# Binding beside an arginine on glycerol-3-phosphate cytidylyltransferase

An arginine sits in a loop near the N terminus of Sulfitobacter glycerol-3-phosphate cytidylyltransferase, offering both a positive charge and a long side chain to lean against. With a nearby helix and strand, it shapes the target site for an 89-residue minibinder.

Target sequence: MKLRPARYRSVLTYGAYDTFGPDQIRFLQQLTRLGTDVIVGCRTDSFSAHCGLPCTRDYAERRSMLESCRFVSKVITQDSFAQIRTDIVNHDICALIAAPNCAGPFEGLQDIAQILRHDGAEVSRFDNLMSLTA

Starting binder: GPLVKSVDVEIESDNEIDIEIEADPENAEEVVALVRRKMSGFDVSIFEFEDDGEAEIYVFGIAKPGHSPDDFAKDLAKEVENIRVARAQ

Structure prediction before any mutation:
């Protein structure tokens, strides 16, 4: 891993990570350029299904892949939208990373964290990232 | 007015380039589209946010074979007035 100063102490992103390949690894690697600590909120099976995006791999497998990734500092569990504000406070999150079409529960969090939108040409490859209805 | 207010380029290695762009928020979508067009020789990740009335756009690029961060930065410097280019040590 290259050592260089990061802009944020900590960054947080949520997702199911039902697919874990080169695109997901590259995304997580780029987050290390934005923050020293990269925290991933891995969605539970039931929460992913509630959002209309059921996973094909169970939570334990998806979480294990994230924990094995050297770019990920910490994995936390996501089982609701309501926890996002609490997660930001409890984990001292400086920046929350959202997909470009995510307008939903990330709005109104600007008082406690910076909200960065990821504009990836591969948005469909992150189908398990929260693509929220307005 | 100009599409971008400033461009800061850091060449991280033979194939890695980081770009930080500041623009008026109304121009952000056009700037992102332009980045993707100009950097077709790179695999890019783009992050954006608004801070204090400015759009901030971070671009992380990895050059595809046959493309050079140095050559790209030289060409970009011919087109953009308020640009800084540096190399990581």
């Amino acid at each position: 891993m290259k050592l260089r100063p990061a802009r944020y102490r900590s960054v947080l992103t949520y997702g199911a990570y039902d697919t874990f390949g080169p695109d997901q690894i590259r995304f997580l690697q780029q987050l290390t350029r934005l923050g020293t600590d990269v925290i991933v909120g891995c969605r539970t099976d039931s929460f992913s299904a509630h959002c209309g995006l059921p996973c094909t791999r169970d939570y334990a497998e998806r979480r294990s892949m994230l924990e094995s990734c050297r770019f990920v500092s910490k994995v936390i569990t996501q089982d609701s939208f309501a926890q996002i504000r609490t997660d930001i406070v409890n984990h001292d999150i400086c920046a929350l990373i959202a997909a470009p079409n995510c307008a939903g529960p990330f709005e109104g969090l600007q008082d406690i964290a910076q909200i960065l939108r990821h504009d990836g040409a591969e948005v469909s490859r992150f189908d398990n990232l929260m693509s929220l209805t307005a | 007015g100009p599409l971008v207010k400033s461009v800061d380029v850091e060449i991280e290695s033979d194939n890695e380039i980081d770009i930080e762009i500041e623009a008026d928020p109304e121009n952000a979508e056009e700037v992102v589209a332009l980045v993707r067009r100009k950097m077709s020789g790179f695999d890019v990740s783009i992050f954006e946010f608004e801070d204090d009335g400015e759009a901030e756009i971070y671009v992380f690029g990895i050059a595809k074979p046959g493309h050079s961060p140095d050559d790209f930065a030289k060409d970009l410097a011919k087109e953009v007035e308020n640009i800084r280019v540096a190399r990581a040590q």

All structures and outcomes here are computed, not measured, and real binding may differ. Each step mutates the parent sequence, the best binder so far, and is compared with it.

## Around the target's Arg7

Step 1. How does affinity respond to glutamate in place of Asp51 and phenylalanine in place of Tyr58?

Prediction: It rises, and both mutations enter the parent sequence. On the binder's third strand, Asp51 only grazes target Gln114, whereas the longer glutamate forms a salt bridge with target Arg7. Either ring at 58, on the fourth strand, rests against target Arg7, Leu34 and Leu116, so the bridge is the likelier cause.

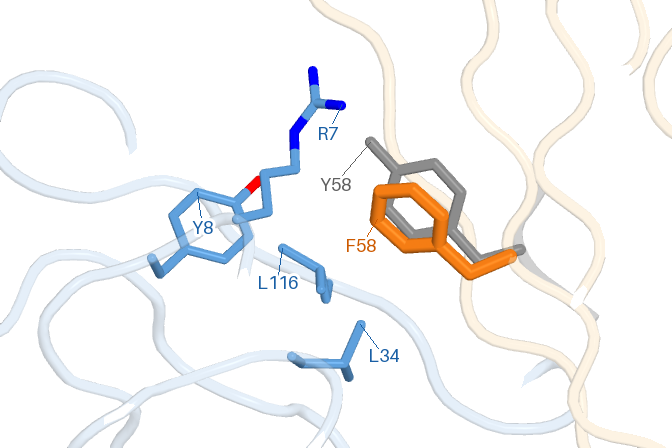
Phenylalanine (orange) replaces Tyr58 (gray) beside target Arg7, Leu34 and Leu116 (blue). Throughout, dashed lines are the polar contacts of just the one model drawn; some don't hold up in repeat predictions, and the text doesn't count them.

Step 2. Is glutamate in place of Asp8, with leucine in place of Phe58, bad news for binding?

Prediction: No, it's neutral, and the parent sequence stays. Position 8, on the first strand, gives up a faint contact with target Arg4. Leucine keeps target Arg7 but loses Leu34 and Leu116, perhaps offset by new packing elsewhere.

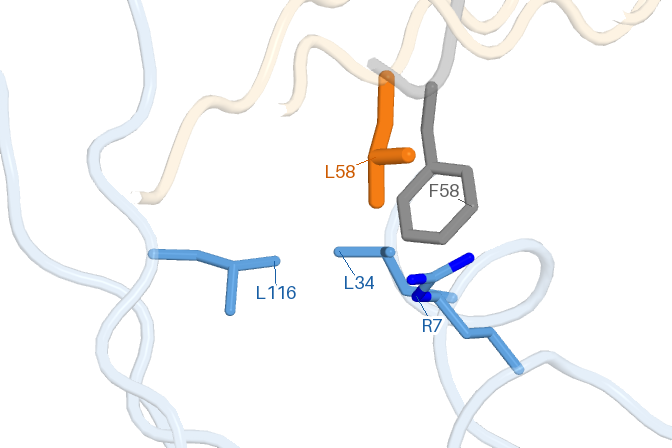
Leucine replaces Phe58 near target Arg7, Leu34 and Leu116.

Step 3. Should tyrosine in place of Phe58 and serine in place of Ala88 leave binding intact, or change it?

Prediction: Change it for the better, and both carry forward. Tyrosine adds a hydrogen bond to target Arg7, which also gains a salt bridge from binder Glu56. In a binder loop, serine turns alanine's glancing contact into a hydrogen bond with the target's Met1 backbone. Either hydroxyl could be responsible.

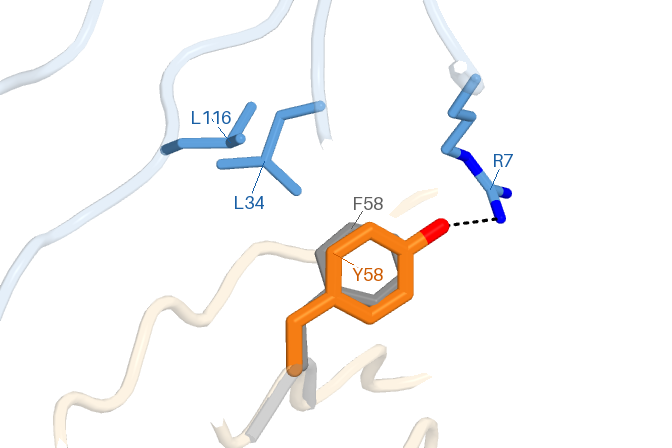
Tyrosine replaces Phe58 near target Arg7, Leu34 and Leu116.

## Along the target's helix

Step 4. What happens to affinity with asparagine in place of Ser45 and aspartate in place of Glu56?

Prediction: It holds about steady, so neither is kept. Asparagine preserves serine's hydrogen bonds from the third strand to target Gln30 and His118. On the fourth strand, the shorter acid still reaches target Arg7.

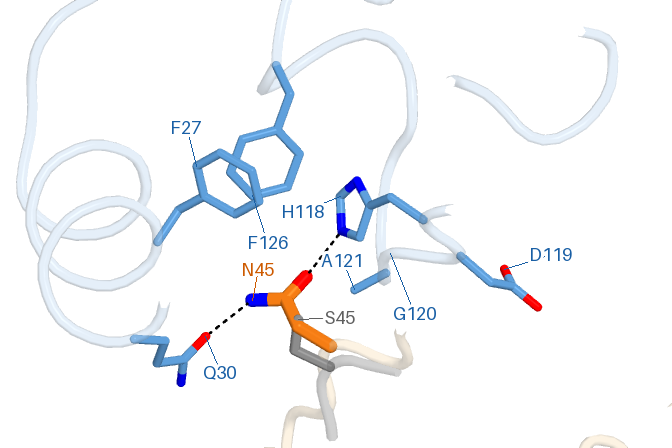
Asparagine replaces Ser45 beside target Gln30 and His118.

Step 5. Do lysine in place of Asp43 and isoleucine in place of Phe47 spell trouble?

Prediction: Yes, binding suffers badly. Phe47, on the third strand, nestles among target Phe27, Leu31, Leu34, Ile97 and His118. Isoleucine reaches only Leu34, Leu116 and His118, probably underfilling this hydrophobic pocket. Lysine trades possible repulsion from target Glu122 for a salt bridge with target Asp23, but approaches the target's positive Arg26 and Arg125.

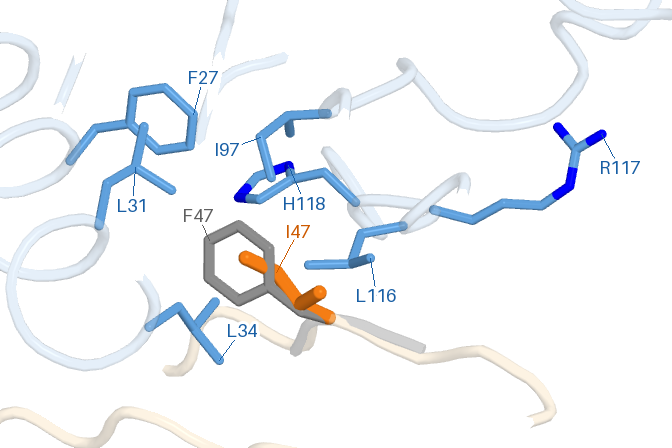
Isoleucine replaces Phe47 among target Phe27, Leu31, Leu34 and Ile97.

Step 6. Does binding change with serine in place of Phe60 and valine in place of Ser88?

Prediction: Yes, much for the worse. Phe60, on the fourth strand, lies across target Gln30, Arg33 and Leu34, while little serine meets only Gln30. Valine touches target Leu3 but lacks the hydroxyl that bonds to Met1. Both losses may contribute.

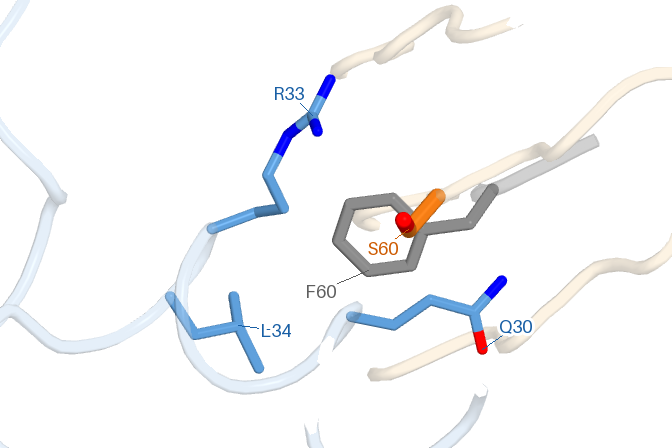
Serine replaces Phe60 beside target Gln30, Arg33 and Leu34.

Step 7. Where does affinity go with lysine in place of Arg36 and threonine in place of Ser45?

Prediction: It falls sharply. Lysine, on the binder's first helix, retains the salt bridge to target Asp119 but loses arginine's hydrogen bond to that residue's backbone. Threonine holds target Gln30 and releases His118, and binder Ser88 loses its bond too. Even conservative swaps seem able to upset hydrogen-bond geometry.

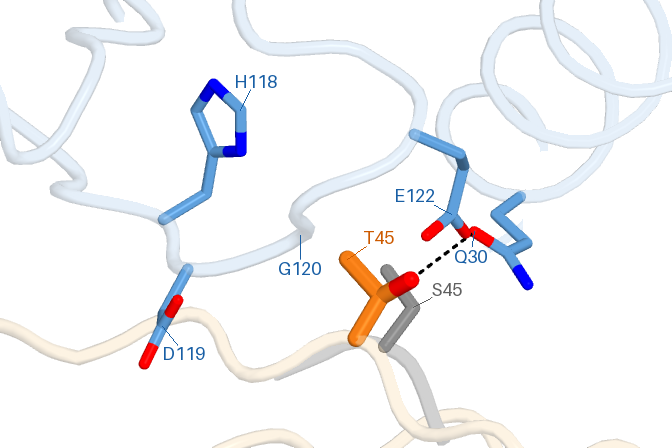
Threonine replaces Ser45 near target Gln30, His118 and Asp119.

## The paired strands and their flanks

Step 8. Is tyrosine in place of Phe49, with leucine in place of Glu51, bad for binding?

Prediction: Yes, very. The third-strand ring at 49 keeps target Gln114 and Leu116 but leaves Arg7 and Tyr8. Leucine cannot reproduce glutamate's salt bridge to target Arg7 or hydrogen bond to Tyr8, and binder Glu56 also loses its bridge. A looser hold on that loop plausibly explains the drop.

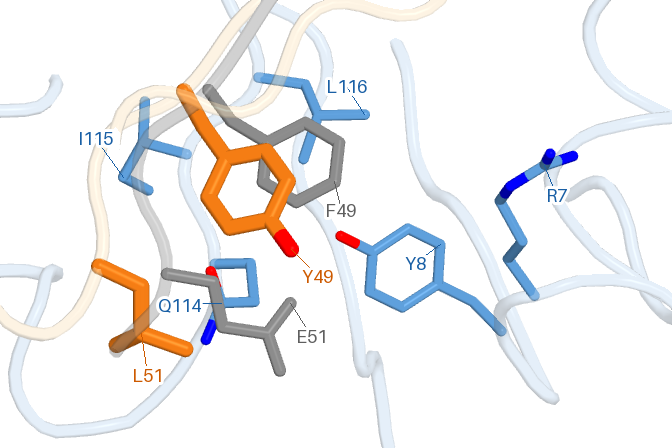
Tyrosine and leucine replace Phe49 and Glu51 near target Arg7, Tyr8 and Gln114.

Step 9. Will methionine in place of Ile46 and isoleucine in place of Phe60 preserve binding or alter it?

Prediction: Alter it, greatly for the worse. Methionine maintains the third strand's backbone hydrogen bond to target Asp119 and adds packing there, while isoleucine meets the same helix residues as Phe60. These contacts don't explain the result, though others shift, including a lost bond from binder Ser45 to target His118.

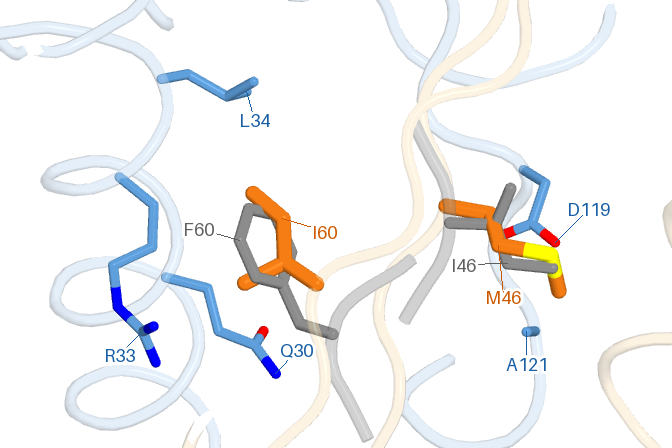
Isoleucine replaces Phe60 and methionine replaces Ile46, with target Gln30, Arg33, Leu34 and Asp119.

Step 10. How does affinity move with valine in place of Ile46 and alanine in place of Glu50?

Prediction: It stays roughly level, and the parent sequence stands. Valine, branched and hydrophobic like isoleucine, keeps the backbone pairing with target Asp119. Further along the strand, position 50 loses a backbone hydrogen bond to target Gln114 and binder Glu51 loses its salt bridge, apparently at little net cost.

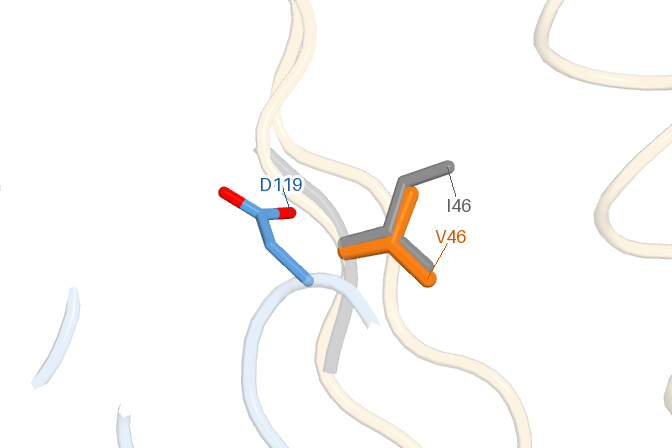
Valine replaces Ile46 beside target Asp119.

Step 11. Do threonine in place of Ile62 and alanine in place of Ser88 hurt?

Prediction: Yes, binding weakens. The smaller, more polar threonine gives up the fourth strand's packing against target Arg26, and alanine drops the hydrogen bond to target Met1. Either loss could matter.

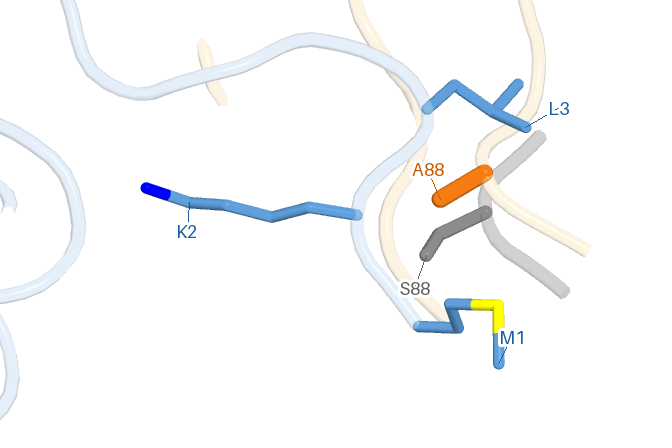
Alanine replaces Ser88 near target Met1, Lys2 and Leu3.

## The hydrophobic patch and its charged rim

Step 12. Should we expect glutamate in place of Phe47 and threonine in place of Phe60 to change binding?

Prediction: Yes, severely for the worse. The binder can no longer be placed reliably, so its new contacts are unknown. Removing both rings from around target Leu34, while offering a charge to a hydrophobic pocket, is probably too costly.

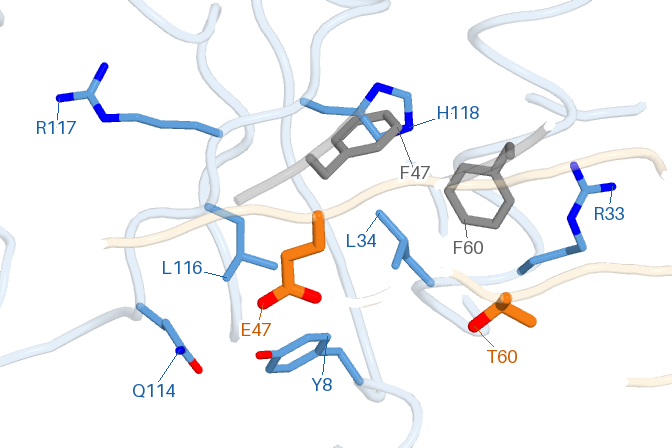
Glutamate and threonine replace Phe47 and Phe60, with target Arg33, Leu34 and His118 shown.

Step 13. What do asparagine in place of Asp18 and tryptophan in place of Glu51 do to affinity?

Prediction: It falls. Asp18, on the second strand, pairs with target Arg33, which neutral asparagine merely brushes. Tryptophan abandons target Arg7 and Tyr8 and only skims Gln114. Shedding acids appears to suit this arginine-rich rim poorly.

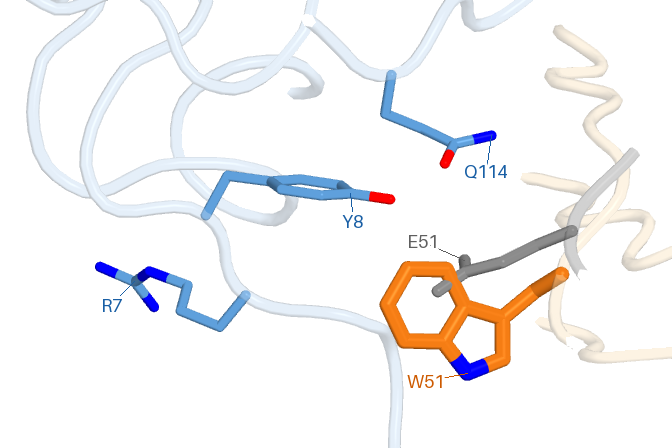
Tryptophan replaces Glu51 near target Arg7, Tyr8 and Gln114.

Step 14. Is serine in place of Phe47, with methionine in place of Ser88, bad news?

Prediction: Yes, binding suffers heavily, and no trustworthy arrangement of the complex emerges. Serine is presumably too small and polar for phenylalanine's pocket, and methionine has no hydroxyl to offer target Met1.

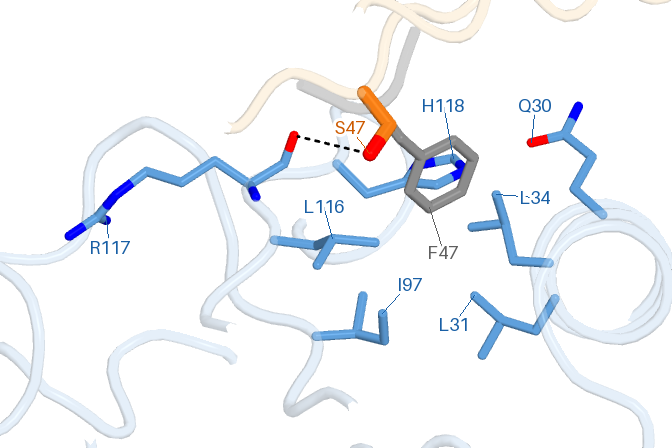
Serine replaces Phe47, with target Leu31, Leu34, Ile97 and His118 shown.

Step 15. Do glutamate in place of Val32, valine in place of Phe49 and phenylalanine in place of Tyr58 leave binding intact, or change it?

Prediction: Change it for the better, and all three join the parent sequence. Val49 keeps only the contact with target Leu116, while Phe58 packs against target Arg7 and Leu34 without tyrosine's hydrogen bond. On the first helix, Glu32 brings a like charge near target Asp119, which valine scarcely met. None of this explains the gain. It may come from new contacts nearby, binder Glu51 against target Gln114 and binder Ser88 with the target's Lys2 backbone.

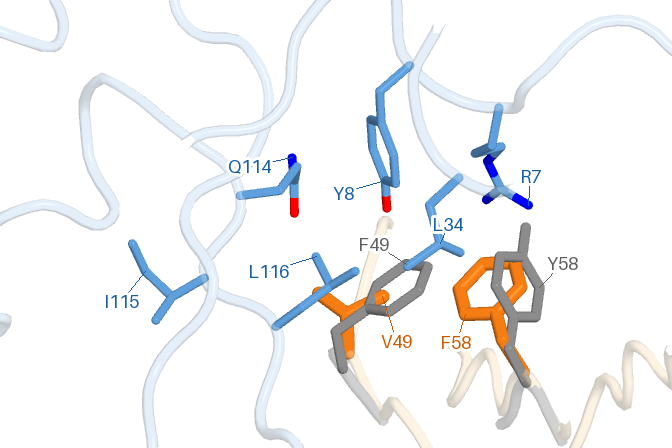
Valine and phenylalanine replace Phe49 and Tyr58 near target Arg7, Leu34 and Leu116.

## Beside the target's His118 and Asp119

Step 16. How does affinity fare with glutamine in place of both Glu16 and Ser45?

Prediction: It drops steeply. On the second strand, Gln16 forfeits the salt bridge to target Arg33. Gln45 still bonds to target His118 but now only rests against Gln30. Lost charge and added bulk may both contribute.

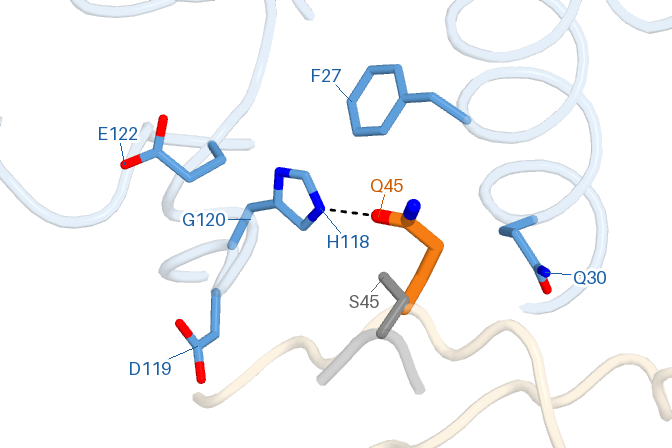
Glutamine replaces Ser45 beside target Gln30 and His118.

Step 17. Are asparagine in place of Ile46 and tryptophan in place of Arg87 a problem for binding?

Prediction: Yes, a large one. The backbone bond from position 46 to target Asp119 survives, and position 87, on the fifth strand, loses only a faint touch on target Leu3. The direct contacts leave this unexplained, though binder Glu51 and Ser88 lose hydrogen bonds to target Tyr8 and Lys2.

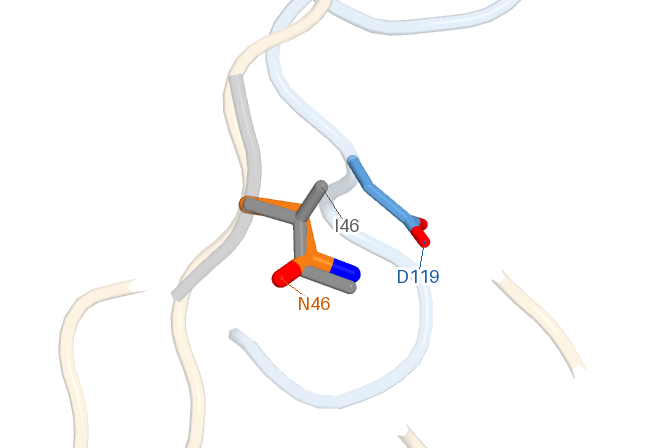
Asparagine replaces Ile46 beside target Asp119.

## What the target wants

The best design comes from step 15 and is predicted to bind far better than the start, with a confidently modelled interface. It differs from the start by Glu32, Val49, Glu51, Phe58 and Ser88.

Final binder: GPLVKSVDVEIESDNEIDIEIEADPENAEEVEALVRRKMSGFDVSIFEVEEDGEAEIFVFGIAKPGHSPDDFAKDLAKEVENIRVARSQ

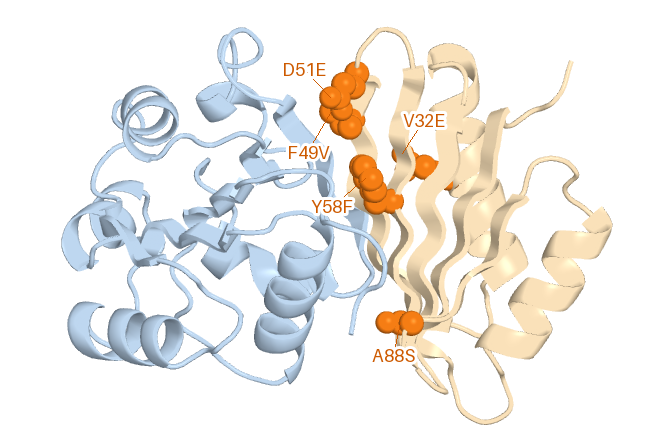
The final complex shows the target in pale blue, the binder in pale orange and side chains changed from the start as orange spheres.

Because the mutations come in groups, individual preferences are inferences. The predictions favor a binder strand whose backbone pairs with target Asp119 and Arg117 through positions 46 and 48, with isoleucine or valine at 46. They favor phenylalanine at 47 to fill the hydrophobic pocket and at 60 to cover the target's helix, with Ile62 alongside. Binder positions 49 and 58 accept smaller hydrophobic side chains.

Around that core, the predictions favor acids at binder positions 16 and 18 for target Arg33, and at 20, 51 and 56 for target Arg7. They also favor arginine at 36 facing target Asp119, serine or asparagine at 45, and serine at 88 for the target's N-terminal backbone. They weigh against shrinking the rings at 47 and 60 or making those positions polar, putting threonine or glutamine at 45, and trading the rim's acids for neutral side chains.